Engineer: The target is holo-[acyl-carrier-protein] synthase from Clostridium beijerinckii: MIIGIGTDIIEISRIERAIQRTNTFIERSFTCNEIAYFKLKGFKGNVVAGNFAAKEAISKAIGTGFRGFGLKDIEILRNELGKPIVNLSDKIYNLLEIKEFNMHVSISHSNENAIAYAVMEAI

The starting nanobody is: EVQLVESGGGLVQPGGSLTLSCAASGFTISGLLLAWYRQAPGKKRELVAFILPNGFTNYMDSVKGRFTISRDNAKNSVYLQMNSLRAEDTAVYYCAASRLWSPYESWGQGTLVTVSS

Folding the sequences together gives this model.
Amino acid sequence: MIIGIGTDIIEISRIERAIQRTNTFIERSFTCNEIAYFKLKGFKGNVVAGNFAAKEAISKAIGTGFRGFGLKDIEILRNELGKPIVNLSDKIYNLLEIKEFNMHVSISHSNENAIAYAVMEAI
Amino acid sequence: EVQLVESGGGLVQPGGSLTLSCAASGFTISGLLLAWYRQAPGKKRELVAFILPNGFTNYMDSVKGRFTISRDNAKNSVYLQMNSLRAEDTAVYYCAASRLWSPYESWGQGTLVTVSS
């Protein structure tokens, strides 16, 4: 049963400027594992923006936005087939009434924008 | 010609320290992403550390707190300070450089680090 849906769209140029202008954006927004993944992808703006959009979409699917948890509490990696894999910190699970769910994410981009969709599915 | 040249490798005892240097020629490292990789015999090459143009650094888990990457744009060089060395740190270490938005990297020839009692 679907219990939440979230979407987000992010201008890739906004992410690129944030990376270039401040040395804290990446550290504040992403886990070490995500940052290693970005390095392997050359810190391409669409990849970083895709992960950022996914975190926003997940916070919307949960229904709270970033209340009681932050961007680093949501980790988006890829499996060997390139599928997004969502890891949520214990802080998020401790805030949720429902603890048995799957979080599904899809990420897409154009030349200018990255889009993410999140579906929260009760088990 | 564009070159990255590593130096500072050698034989060191466990618990010892080494500083690796990588000098760039034929291009300027300013604005580039710089990295150190390593490859032990019979193993896949792995990312050890990198530094962004804005000074952000990242390390693999097994070297956090022991290794420090730094850059000196004026000397056109990147460094890896390695402390508390362990036998598992034995590898050929490679310097790499790339544009921030590109997966394509330029590589050095490597410098051997051997940690052995």

Analyst: Every structure and outcome here comes from prediction, and none from measurement.

Engineer: Numbering each chain sequentially, the binder's L52 in CDR2 rests against target F43. What does L52F do?

Analyst: The mutant is predicted to bind worse, so leucine stays. It has no reliable modelled pose, but a rigid ring may be too bulky beside target F43.

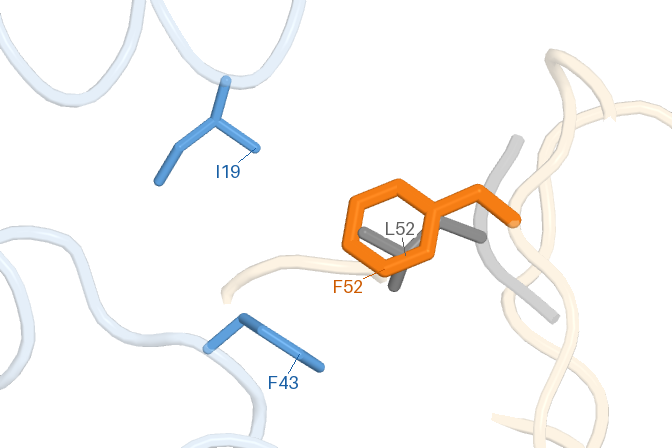
L52F near target I19 and F43, with the old side chain gray, the new one orange and target residues blue. Here and below, any dashes link polar atoms that lie close in one sampled model; the text follows the consensus of the predictions, so the two can differ.

Engineer: In CDR3, W101 contacts target E16, I19, Q20, F43 and K44, and shares a backbone hydrogen bond with G42. What about W101F?

Analyst: The modelled interface improves, and this becomes the working design. Phenylalanine keeps target E16, I19, Q20 and the G42 bond but gives up F43 and K44, and binder P103 also leaves K44. The smaller ring may sit more comfortably against the helix.

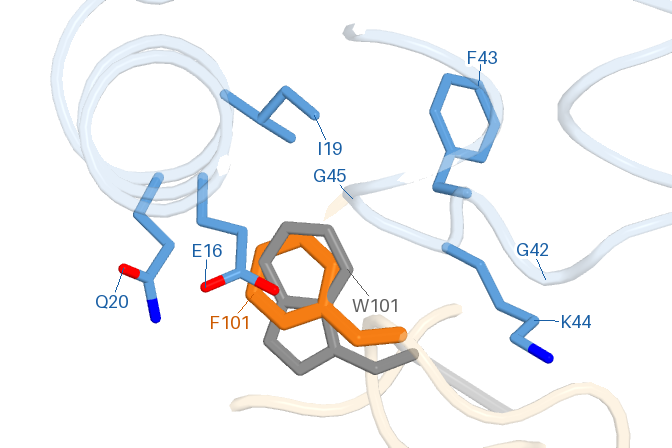
W101F among target E16, I19, Q20, G42, F43 and K44.

Engineer: F50 in CDR2 lies against target I35, K39 and F43. How does F50K fare?

Analyst: It is predicted to be severely damaging and is dropped. No dependable pose emerges. Lysine probably removes nonpolar packing while bringing a positive charge close to target K39.

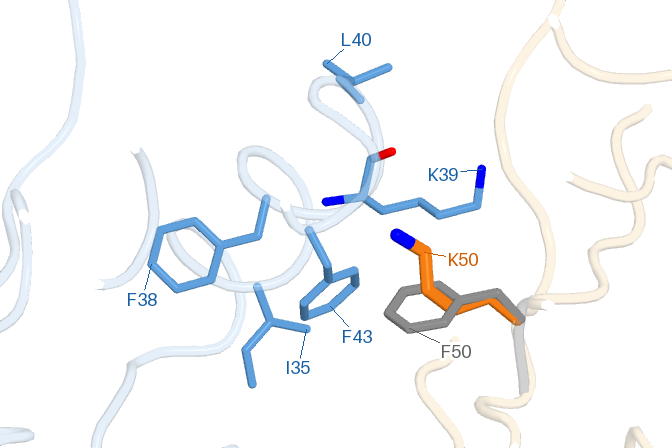
F50K laid onto the earlier design's pose, near target I35, K39 and F43.

Engineer: F56, also in CDR2, meets target I26, E27 and I35. What happens with F56D?

Analyst: Predicted binding is far worse, so F56 remains. The mutant's placement is uncertain, but a short acidic side chain would likely cover the target's isoleucines poorly and repel its E27.

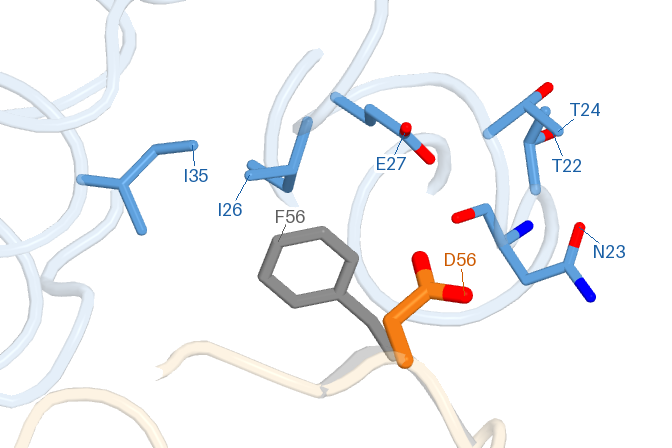
F56D laid onto the earlier design's pose, near target I26, E27 and I35.

Engineer: S102 in CDR3 only grazes target G42 in the working design. And S102R?

Analyst: The modelled interface deteriorates sharply, and serine is kept. There is no trustworthy pose, and serine's faint contact doesn't explain the result. Arginine might disturb the loop or be repelled by the target's lysines.

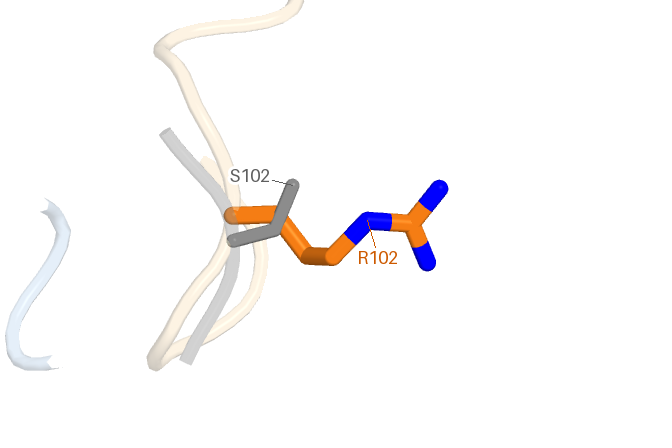
S102R laid onto the earlier design's pose, with no target residue close enough to draw.

Engineer: N58 in CDR2 sits against target I35. What comes of N58S?

Analyst: It is predicted to be advantageous and joins the working design. Serine hardly reaches target I35, while binder N54 gains a hydrogen bond to the backbone of target T22. The benefit may be indirect, through the way CDR2 settles.

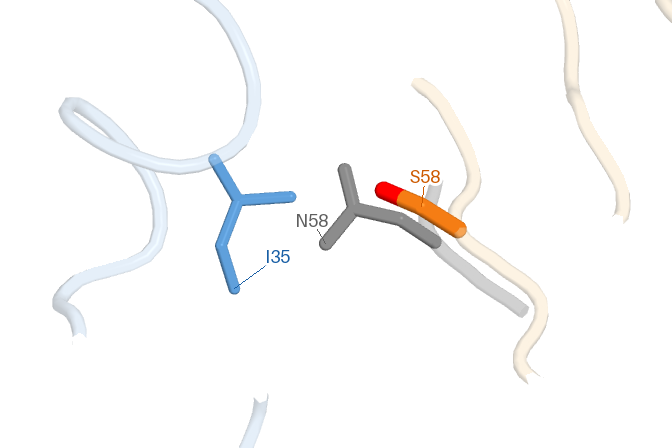
N58S beside target I35.

Engineer: At this point L100 in CDR3 lightly brushes target I19, Q20, G42 and F43. What does L100Q do?

Analyst: This mutant is predicted to bind far worse, so leucine stays. It cannot be placed with confidence. Even with such light contacts, the space near target I19 and F43 may need a nonpolar occupant, since an amide would shed water there with little in return.

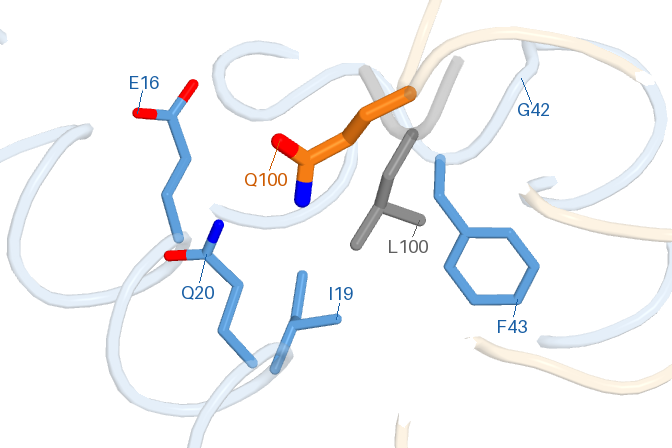
L100Q laid onto the earlier design's pose, near target I19, Q20, G42 and F43.

Engineer: Binder F101 touches target E16, I19 and Q20, with its backbone bonded to G42. How about F101L?

Analyst: The modelled interface deteriorates, and F101 is retained. Leucine keeps the same partners, but other contacts shift. Binder N54 moves its hydrogen bond from the backbone of target I19 to that of N23, binder F56 loses target I26, and binder L100 gains target F43. A flat ring may seat the whole binder better than a branched chain does.

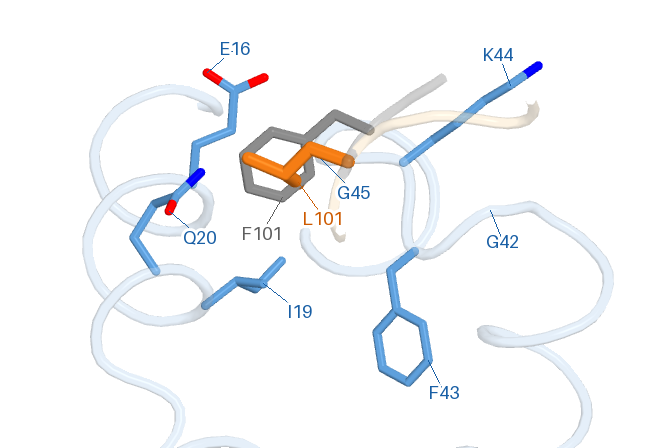
F101L among target E16, I19, Q20 and G42.

Engineer: L33 in CDR1 contacts target K39 and F43. What is the result of L33V?

Analyst: The mutant is predicted to bind better, so the working design now carries L33V, N58S and W101F. Valine keeps target K39 and releases F43, and binder P103 regains target K44. A shorter side chain may leave the target's F43 loop more room to settle against CDR3.

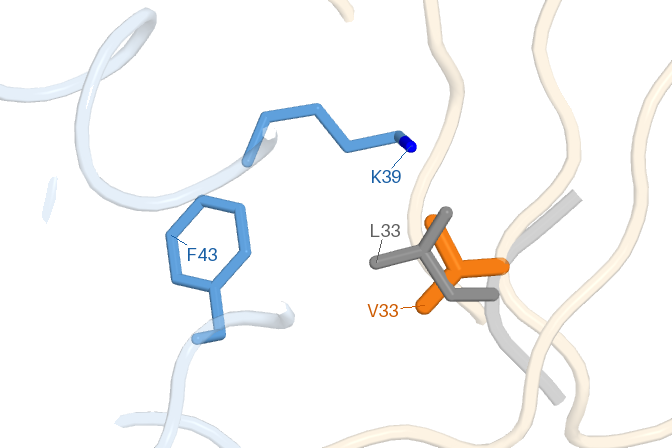
L33V beside target K39 and F43.

Engineer: N54 in CDR2 hydrogen-bonds to the backbone of target I19 and leans on N23. What about N54Y?

Analyst: That is predicted to be damaging and is not carried forward. Tyrosine still meets target N23 but loses the hydrogen bond, and binder F56 loses target I26. A small amide probably reaches that backbone in a way a large ring cannot.

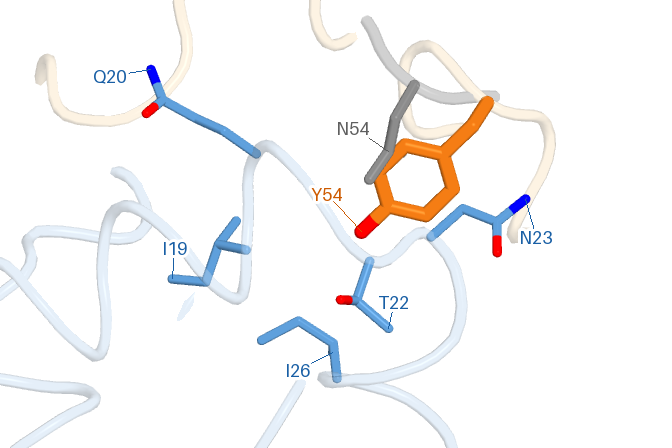
N54Y near target I19, T22, N23 and I26.

Engineer: Binder F50 still spans target I35, K39 and F43. How does F50W compare?

Analyst: The modelled interface deteriorates greatly, leaving F50 in place. Tryptophan holds target I35 and K39 but loses F43. Taken with the lysine mutant, this suggests that the site needs both nonpolar character and a particular ring size.

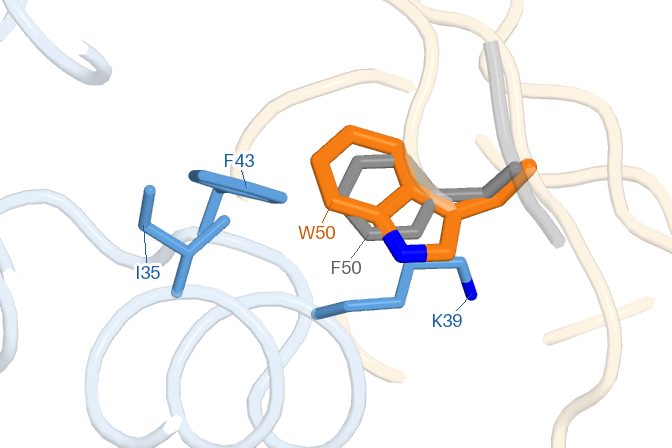
F50W beside target I35, K39 and F43.

Engineer: Binder F56 now contacts target N23, I26, E27 and I35. What does F56I give?

Analyst: Much worse predicted binding, so it is set aside. Isoleucine only skims target N23 and E27, and binder N54 loses both its bond to target I19 and its contact with N23. Hydrophobicity alone seems insufficient without the ring's reach and shape.

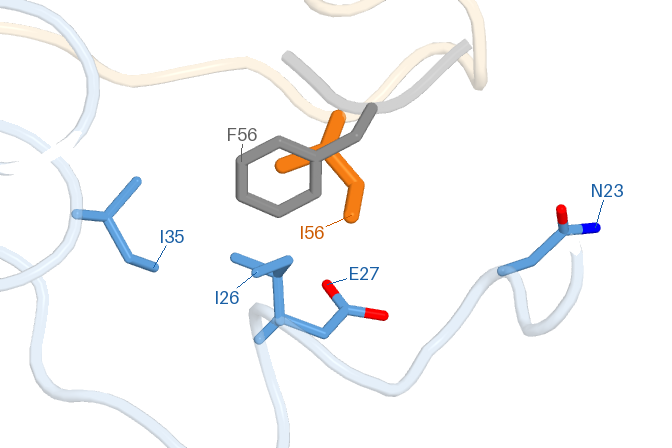
F56I near target N23, I26, E27 and I35.

Engineer: With phenylalanine making those same contacts, what about F56Y?

Analyst: It is predicted to bind worse than the working design. Tyrosine keeps target E27 and I35 but not N23 or I26. Binder F50 gains target A36, while binder N54 loses its bond to target I19 and binder P103 loses target K44. Accommodating the hydroxyl may shift the binder.

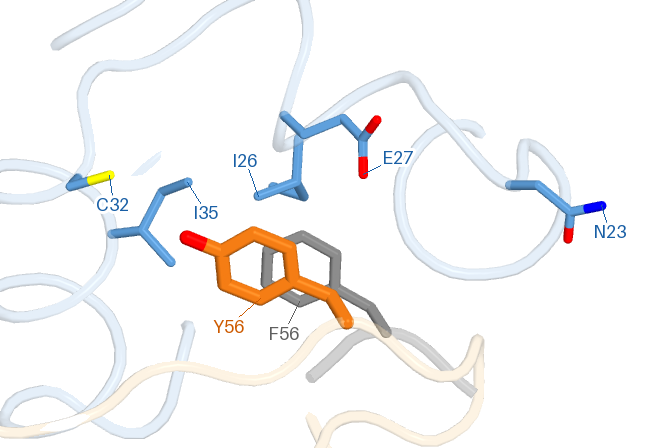
F56Y near target N23, I26, E27, C32 and I35.

Engineer: And F56H, replacing the same phenylalanine?

Analyst: The modelled interface deteriorates. Histidine retains target I26 and E27 but loses N23 and I35. Its smaller, more polar ring probably bridges the two target helices less well.

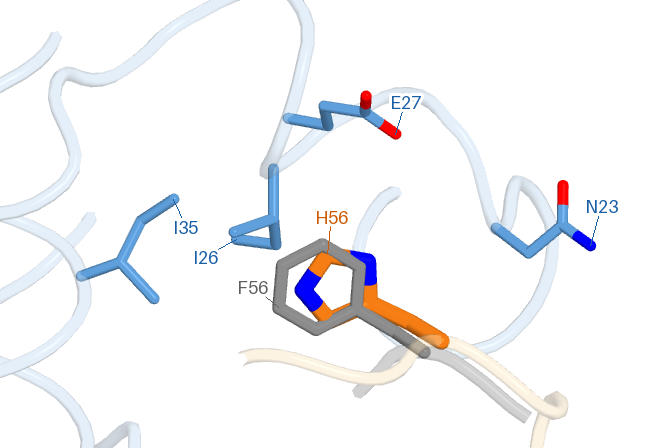
F56H near target N23, I26, E27 and I35.

Engineer: What does F56T do at that site?

Analyst: It is predicted to be damaging, so the working design keeps F56. Threonine trades the ring's packing for a hydrogen bond to the backbone of target N23. That bond may compensate in part, which could be why it suffers less than isoleucine.

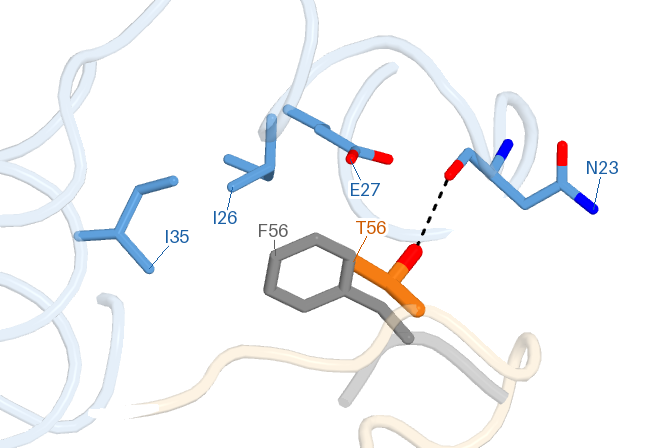
F56T near target N23, I26, E27 and I35.

Engineer: Back in CDR3, F101 lies on target E16, I19 and Q20 and has its backbone bond to G42. How does F101Y fare?

Analyst: The mutant is predicted to bind far worse, and F101 stays. Tyrosine adds hydrogen bonds to target Q20 and the backbone of E16, touches E16, Q20 and F43, and keeps the G42 bond. However, it loses target I19, which tryptophan, phenylalanine and leucine all contact. Satisfying the hydroxyl may pull the ring off that nonpolar surface, at a cost the new bonds do not repay.

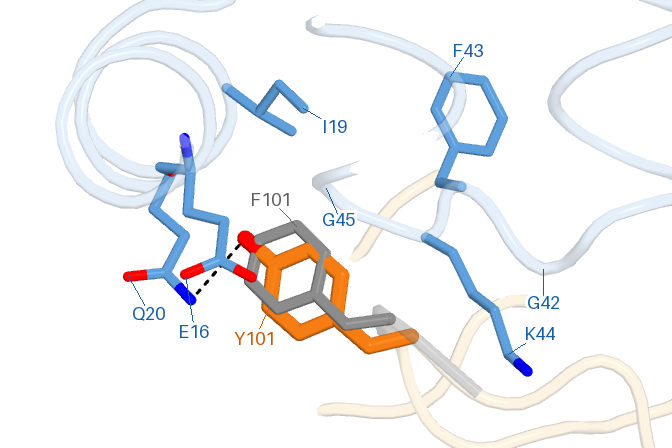
F101Y among target E16, I19, Q20, G42 and F43.

Engineer: Binder N54 bonds to the backbone of target I19 and touches N23. What happens with N54D?

Analyst: The modelled interface deteriorates, so asparagine remains. Aspartate still touches target N23 and bonds to its backbone instead of I19's, while binder L47 gains target L40. Asparagine can donate a hydrogen bond to a backbone carbonyl and charged aspartate cannot, which probably matters here.

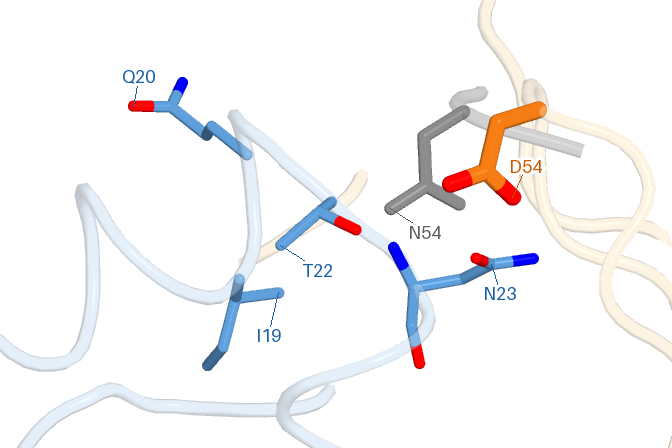
N54D near target I19, Q20, T22 and N23.

Engineer: S58 in CDR2 makes only glancing contact with target I35. What about S58Q?

Analyst: It is predicted to be tolerated, with essentially no change, and the working design keeps serine. Glutamine rests against target C32 and I35 and hydrogen-bonds to the C32 backbone. The contacts don't explain why serine matches glutamine yet outranks asparagine.

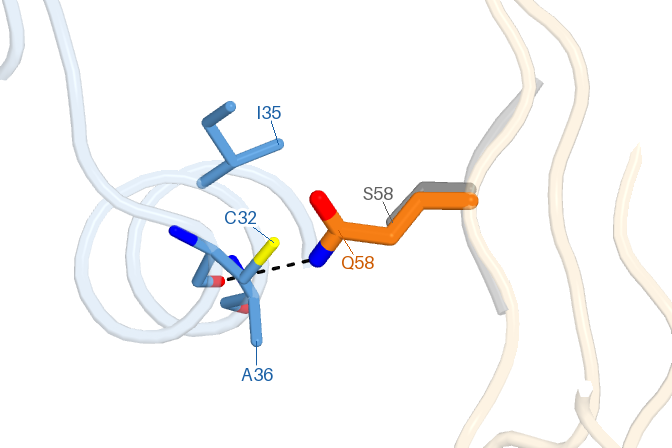
S58Q beside target C32, I35 and A36.

Engineer: Which design ranks highest overall?

Analyst: The one carrying L33V, N58S and W101F. Its interface is modelled with confidence, and it is predicted to bind far better than the start. Its sequence is: EVQLVESGGGLVQPGGSLTLSCAASGFTISGLVLAWYRQAPGKKRELVAFILPNGFTSYMDSVKGRFTISRDNAKNSVYLQMNSLRAEDTAVYYCAASRLFSPYESWGQGTLVTVSS

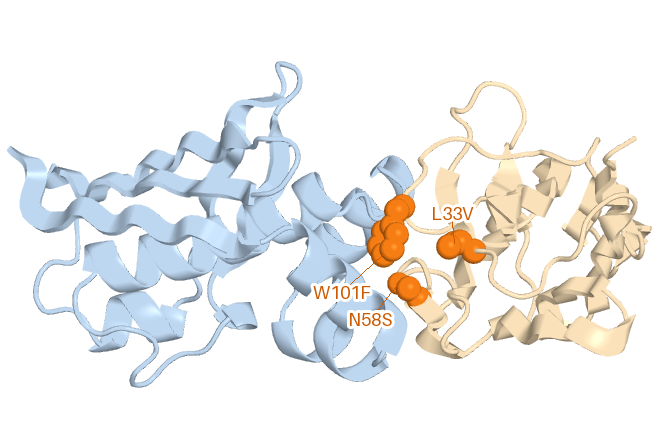
The whole final complex, with the target pale blue, the binder pale orange and the side chains changed by L33V, N58S and W101F as orange spheres.

Engineer: What does this target want from a binder?

Analyst: The predictions favor closely fitted nonpolar side chains, especially phenylalanine at binder positions 50, 56 and 101. F50 covers target I35, K39 and F43, F56 reaches from target N23, I26 and E27 across to I35, and F101 lies along target E16, I19 and Q20. Leucines at binder positions 52 and 100 add packing around target F43, and valine is preferred to leucine at 33.

Among polar positions, they favor asparagine at binder 54, bonded to the backbone of target I19, serine over arginine at 102, and serine or glutamine at 58. In the final model, the backbones of binder 101 and 102 bond to target G42. Target K39 receives a hydrogen bond from binder Y37, packing from L47 and a salt bridge from E105, though no mutant tests those three.

The predictions argue against charges at binder 50, 54, 56 or 102, an amide at 100, larger side chains at 50, 52 or 54, and swapping the rings at 56 or 101 for tyrosine or a branched chain. On this surface, they appear to favor fit over added contacts or hydrogen bonds.